Substitutions in a minibinder against Mediator subunit 18

The target is Mediator of RNA polymerase II transcription subunit 18, from Cnidaria.

Target sequence: MNQIKGRNQIQYILVGSVPTGNLKFLLHRLRGLCEEAALQDKYFEDHESVYVMKDSSNSSKNFHLRVRRSLIQSDAPHQLRYLGTSETGDKSRAASMRSCIEVDCTENIRAFLEHIGFQFDHETILRGYLFKKGRMKICVSRLHKIPEKGVFQNAMQMTDSYLVEVTLNTLVQQDSLCEDMKAFAEYLKPIVVLDKLDQKRL

Starting minibinder: RRIEIENDDPAEAVLQLLRLLAEIIGRRMSVDDDEIEVILDVRRRGRRFRVVYDADSGELRVRNLRTGREYRVKIL

Predicted starting complex, target first:
């Protein structure tokens, strides 16, 4: 299922983590719940670089843009990504909600961002598995930091756990979809407990 | 024809541009020959940028209005 590229969307999200020792149980459960395909076909390795723009005259919060590309599918385009802060009203909603803009582009987007005033902040490599269940995406990944800019072979594992993200993107707000996400999350217990994003974080 | 987006806050101007591009690419706004122009005014540094999106080619261009330097990237 192709994502519609360049869409200004609303993203519902639940997050959790699983220790490495429990990963196999999680993947087994996900294969039973989600669309069938060989596990190797769900595997991904992505590079992500984060760029930030500050303007002290406006006293605004940091504005971050992300550039993501596949490390194993060399012909895939780069993706420029904006992820907004979670909206207020989290108490009444079963999942966090944020704005999401994704645009496919050529690799020179990084130089373009620097030219217009963004500063490189950091970069990571994400390794893991992407599952699909209807409109939901389930991303199970482990983050690796890159100590020396551009030297990917020296990437270092940041934690002993895997991040688990359940997301659902939609063009219009439809909070009933959060209940579907919550119901799906219950099937992953007790292997992983999914919850809303931290209120004070992106 | 040209659509101008002006904002004193460079971060907000870029966000406005990204939102418009997403709507155009997603076919939610019909454009035949529209160019989207954004003026970024980074006060205290005297830097102003003109960012233009050409919907026909997918090319996004930025020009530093003080130096004349230009960069291009293609939106796919």

Every structure and effect described here is a computed prediction, and none rests on measured binding.

Once R19P + R43M + L60I is made in the starting binder, our first incumbent, the candidate is predicted to grip the target far more loosely. Binder R19, in the helix, only grazes target N8 and I101, loop residue R43 has no lasting contact, and L60, in the fourth strand, rests against target F112. After the substitutions, no reliable complex emerges. Proline may disrupt the helix and isoleucine may fit F112 poorly, but these effects cannot be separated.

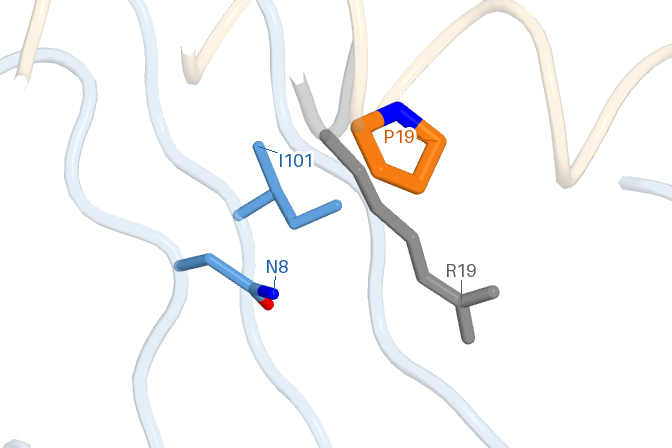
R19P near target N8 and I101, with the candidate laid onto the earlier pose, the old side chain gray, the new one orange and target residues blue. Dashes in these pictures mark polar contacts in a single prediction; only those that persist from model to model count as bonds in the text.

What R72K does, basically, is leave predicted binding as it was. This position in the binder's fifth strand makes a backbone hydrogen bond to target N108 with either residue. Swapping one long, positive side chain for another apparently matters little here, and the incumbent stays.

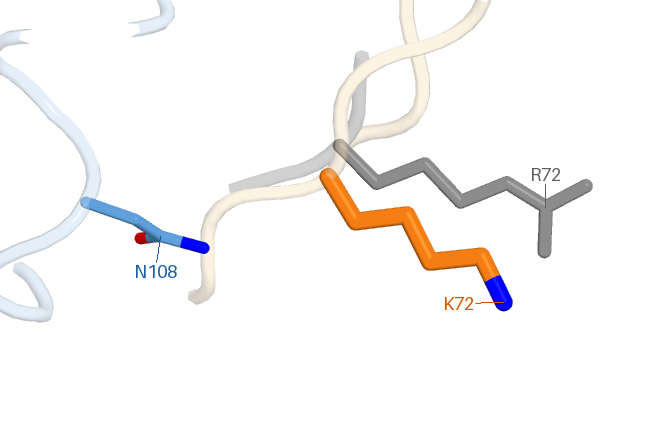
R72K beside target N108.

If you make A22V, predicted binding stays put. Alanine in the binder's helix lies against target R7 and N8, while valine lies against G6 and R7. The slightly larger nonpolar group seems to trade one contact for another, so alanine is kept.

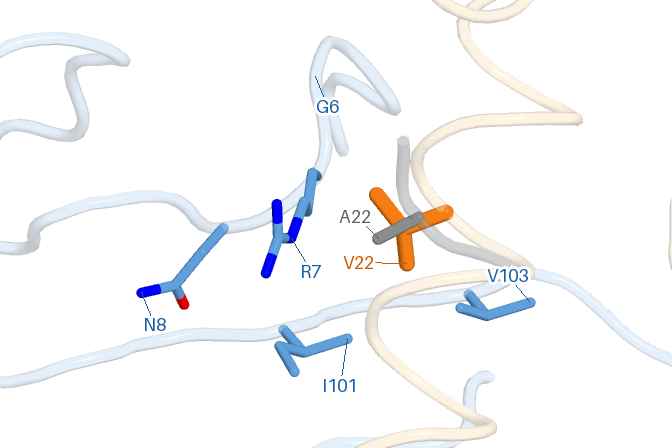
A22V with target G6, R7, N8, I101 and V103.

Once E23T + K74D + I75V is made, the modelled grip is looser than the incumbent's, and the binder's placement becomes uncertain. Binder E23 only brushes target G6 and N8, but K74 pairs backbone to backbone with target T106, and I75 sits against target V103. Aspartate is a poor strand former and valine offers less nonpolar surface than isoleucine, so either could weaken this stretch.

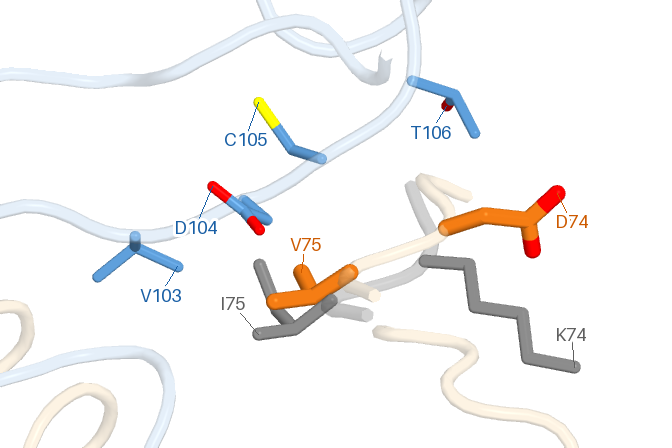
K74D and I75V with target V103, D104, C105 and T106.

What E23D + R43Q + L60E does is sharply reduce predicted binding, leaving no dependable pose. Binder E23 and R43 have little or no contact to lose. L60E, however, puts a charge where leucine meets the ring of target F112. Burying a carboxylate is costly, which makes this the likeliest cause, though it is not isolated.

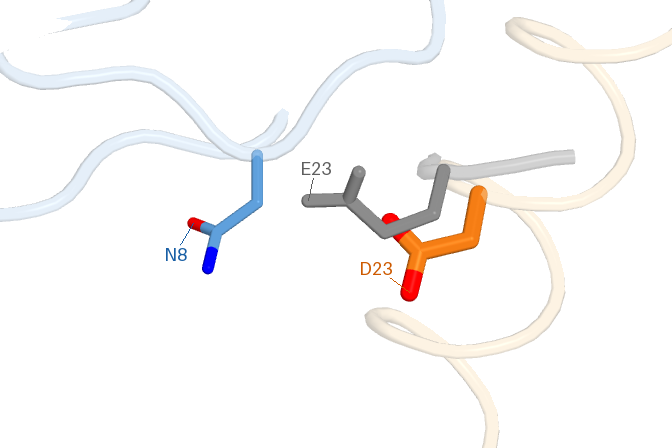
E23D near target N8.

If you make L60Y alone, predicted binding goes down steeply. The leucine contact with target F112 gives way to a binder that cannot be placed with confidence, and here a single substitution is responsible. Tyrosine's rigid ring and hydroxyl probably do not fit the space. Since the candidate carrying isoleucine also fares badly, shape may matter as much as nonpolar character.

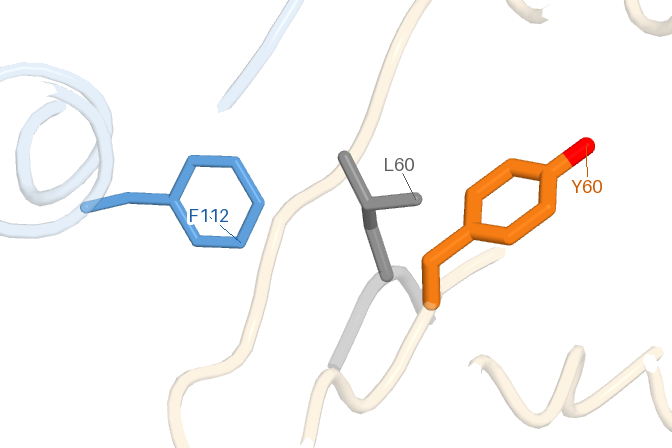
L60Y beside target F112, with the candidate laid onto the earlier pose.

Once V14S + L21F + I75K is made, the binder is expected to hold the target far more loosely, and no convincing complex forms. Binder V14 nestles among target F63, I116 and F118, I75 covers target V103, and L21 has no steady partner. Small, polar serine and charged lysine both look ill suited to those greasy surfaces, while phenylalanine could crowd the binder's own fold.

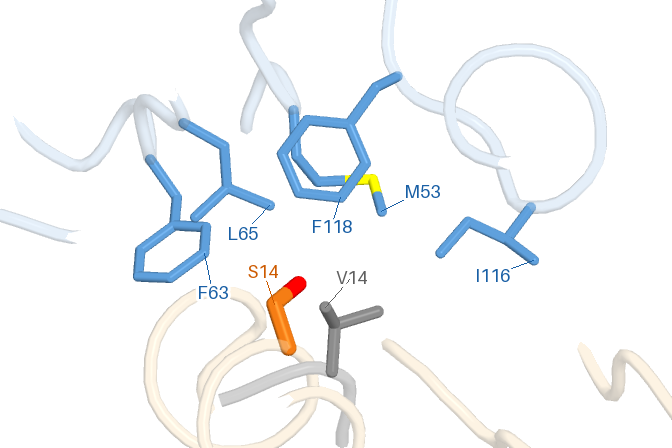
V14S with target M53, F63, L65, I116 and F118.

What A11V + R28H + L60I does is reduce predicted binding, again without a trustworthy pose. Binder A11 sits against target F63, where valine might be too bulky, and R28 makes no regular contact. The position facing target F112 also loses its leucine once more. That is a plausible common cause, but L60I is never tested alone.

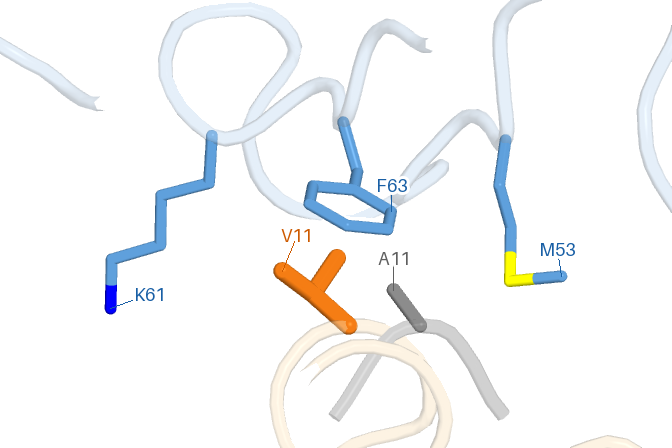
A11V with target M53, K61 and F63.

If you make Y71E, predicted binding goes up by a large margin. Tyrosine in the binder's fifth strand leans on target H115, whereas glutamate lies against both A111 and H115. The binder's helix also resettles: A11 gains target M53, L18 trades target L65 for Y82, and R19 gains a backbone hydrogen bond to target N8. A slimmer, flexible side chain may let the binder seat better, and an acid is a reasonable neighbor for histidine, although no salt bridge appears. This candidate becomes the incumbent.

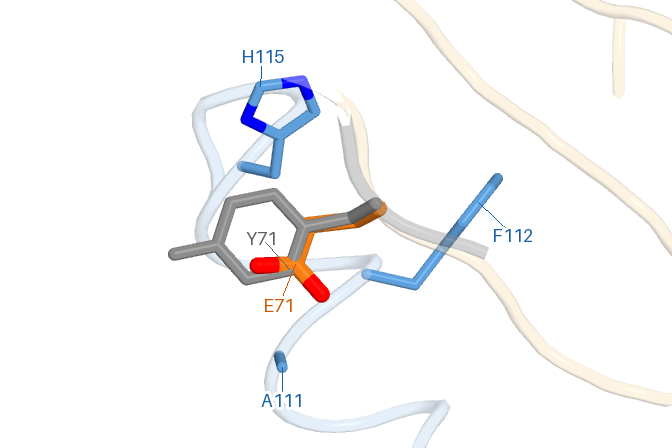
Y71E with target A111, F112 and H115.

Once L18F + R45Y + E71Y is made, the predicted grip is far looser than the new incumbent's. Binder F18 keeps leucine's contacts with target Y82 and I101 and adds L65 and L80, while the restored Y71 adds target F112. But Y45 only skims target S56, where arginine hydrogen bonds to the backbone of target D55, and binder V62 loses its backbone hydrogen bond to target H115. Undoing Y71E probably accounts for much of the drop. More contacts need not mean a better fit.

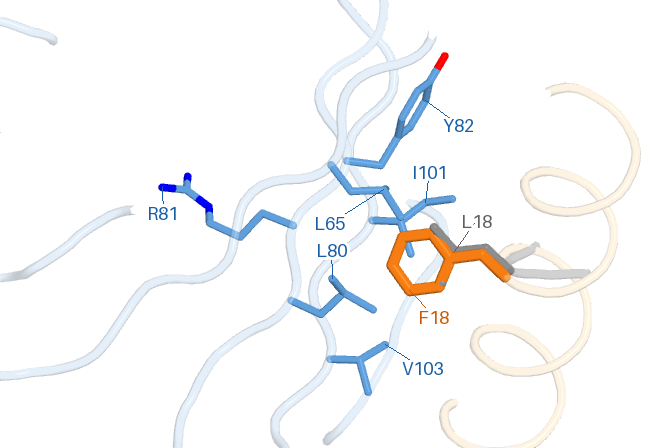
L18F with target L65, L80, R81, Y82, I101 and V103.

What R27I + L60Q + E70I does is greatly reduce expected binding, and the pose is left unresolved. Binder R27 lies near the like charge of target R7, so removing it might look helpful, and E70 hardly reaches target H115. Glutamine at 60, though, puts a polar amide in place of the leucine against target F112. That fits the earlier pattern and could mask any benefit from the other two.

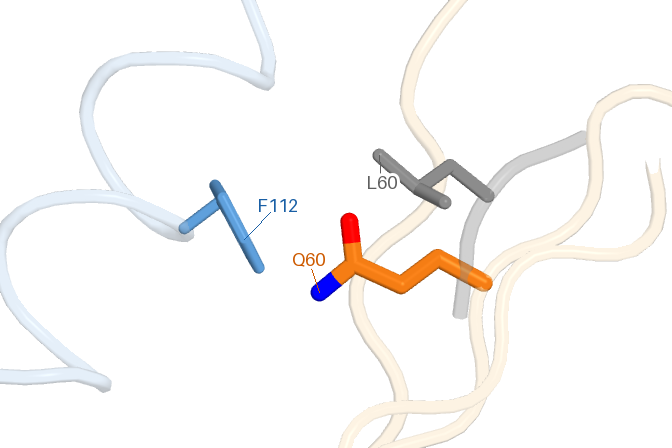
L60Q beside target F112.

If you make A11D + L17F + V62N, predicted binding falls a long way. Binder D11 keeps target F63 but loses M53, and F17 loses leucine's faint touch on target I116. Binder N62 still meets target F112 and H115, but without the backbone hydrogen bond to H115. Nearby, binder V14 leaves target I116 and L18 slips from target Y82 to L65. Polar groups against aromatic rings at 11 and 62 are a likely cost, though neither is isolated.

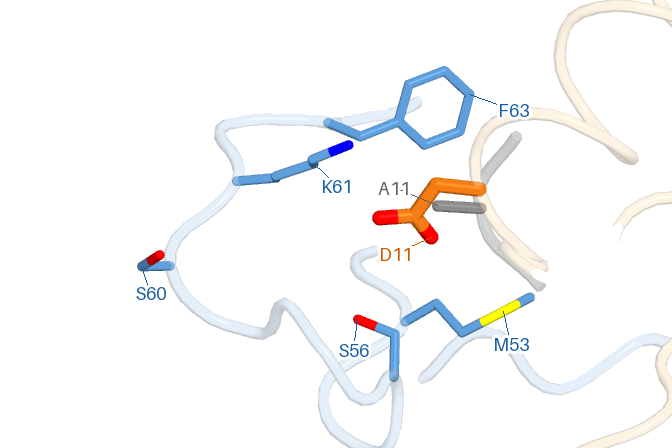
A11D with target M53, S56, S60, K61 and F63.

Once A22D is made, the binder is predicted to grip more loosely than the incumbent, whose alanine now touches target R7 and I101. Aspartate keeps I101 and hydrogen bonds to the backbone of target N8, but loses R7. Binder R19 gives up its own bond to N8, and L18 moves from target Y82 and I101 to L65. Since valine was tolerated earlier, the charge probably matters more than the size, apparently shifting the helix at a cost the new bond cannot repay.

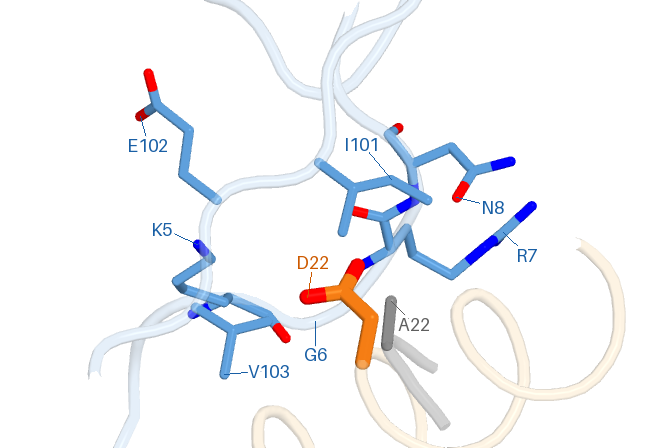
A22D with target K5, G6, R7, N8, I101, E102 and V103.

What K74E does is leave modelled binding about where it was. Glutamate keeps all of lysine's hydrogen bonding and packing with target T106, although binder V62 loses its backbone bond to target H115. The pairing with T106 runs through the main chain, which may be why reversing the charge is tolerated. The incumbent stays.

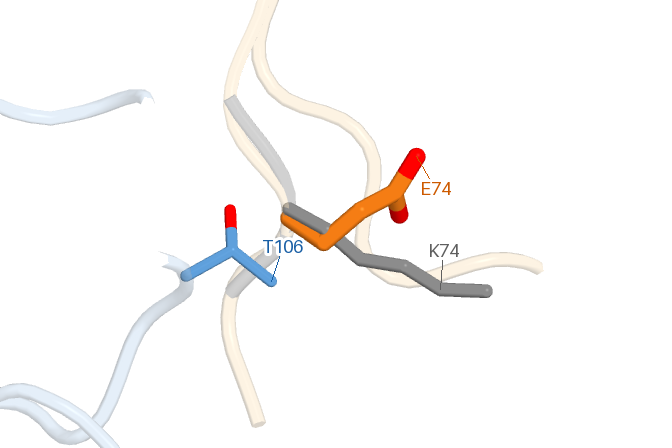
K74E beside target T106.

If you make I3V + S30E + K74E, predicted binding goes up. Binder positions 3, in the first strand, and 30, in the helix, have no steady target contact before or after, and 74 holds target T106 as before. Binder P10 gains target D55, while contacts from binder V14, E23 and V62 to target I116, N8 and H115, respectively, are lost. These shifts do not explain the gain. Since K74E alone changes little, the other substitutions or the combination presumably matter. All three enter the new incumbent.

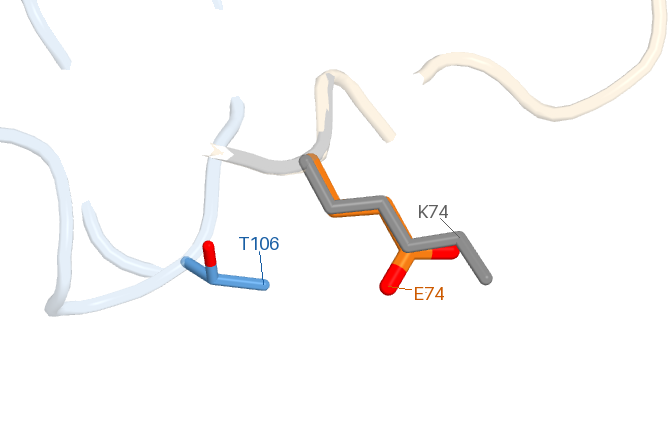
K74E beside target T106 in the triple-substitution candidate.

Once R45H is made, the binder is expected to grip about as tightly as the incumbent, in which this loop arginine now only grazes target D55 and S56. Histidine settles against D55, binder R44 hydrogen bonds to the backbone of that same residue, and binder V14 regains target I116. These additions bring no clear advantage, so R45 is kept.

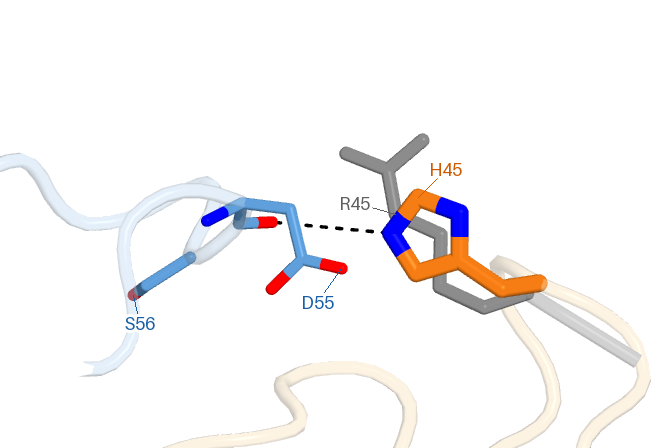
R45H with target D55 and S56.

The best design overall carries I3V + S30E + Y71E + K74E. It is predicted to bind far better than the starting minibinder, with a confidently modelled interface.

Final sequence: RRVEIENDDPAEAVLQLLRLLAEIIGRRMEVDDDEIEVILDVRRRGRRFRVVYDADSGELRVRNLRTGREERVEIL

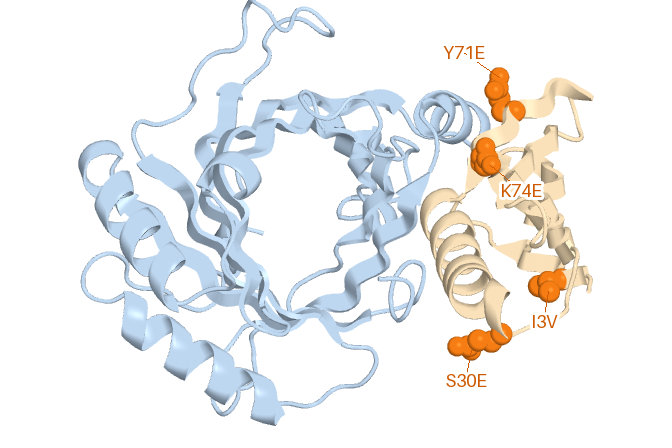
The final complex, with the target pale blue, the binder pale orange and side chains that differ from the start as orange spheres.

For this target, the predictions favor a binder that covers its nonpolar surface with closely fitting side chains. Leucine at binder position 60, against target F112, looks especially important, since every candidate replacing it loses a reliable pose. Binder V62 and V73 share that ring. Along the helix, the favored design keeps small A11 and V14 against target F63, and L15 and L18 against target Y82. Position 22 suits alanine or valine near target R7.

The predictions also favor glutamate over tyrosine at binder 71, beside target A111 and H115, the clearest single gain. The end of the binder chain pairs its backbone with target T106 and D104 through positions 74 and 76, with nonpolar I75 against target V103. Position 74 accepts lysine or glutamate, and 72 accepts arginine or lysine.

The substitutions to avoid on this evidence are tyrosine at 60 and aspartate at 22. Helix prolines, and polar residues at 11, 14, 60, 62 or 75, also look unfavorable, though they appear only in combinations. An added contact is worth keeping only when the predicted fit of the whole binder improves with it.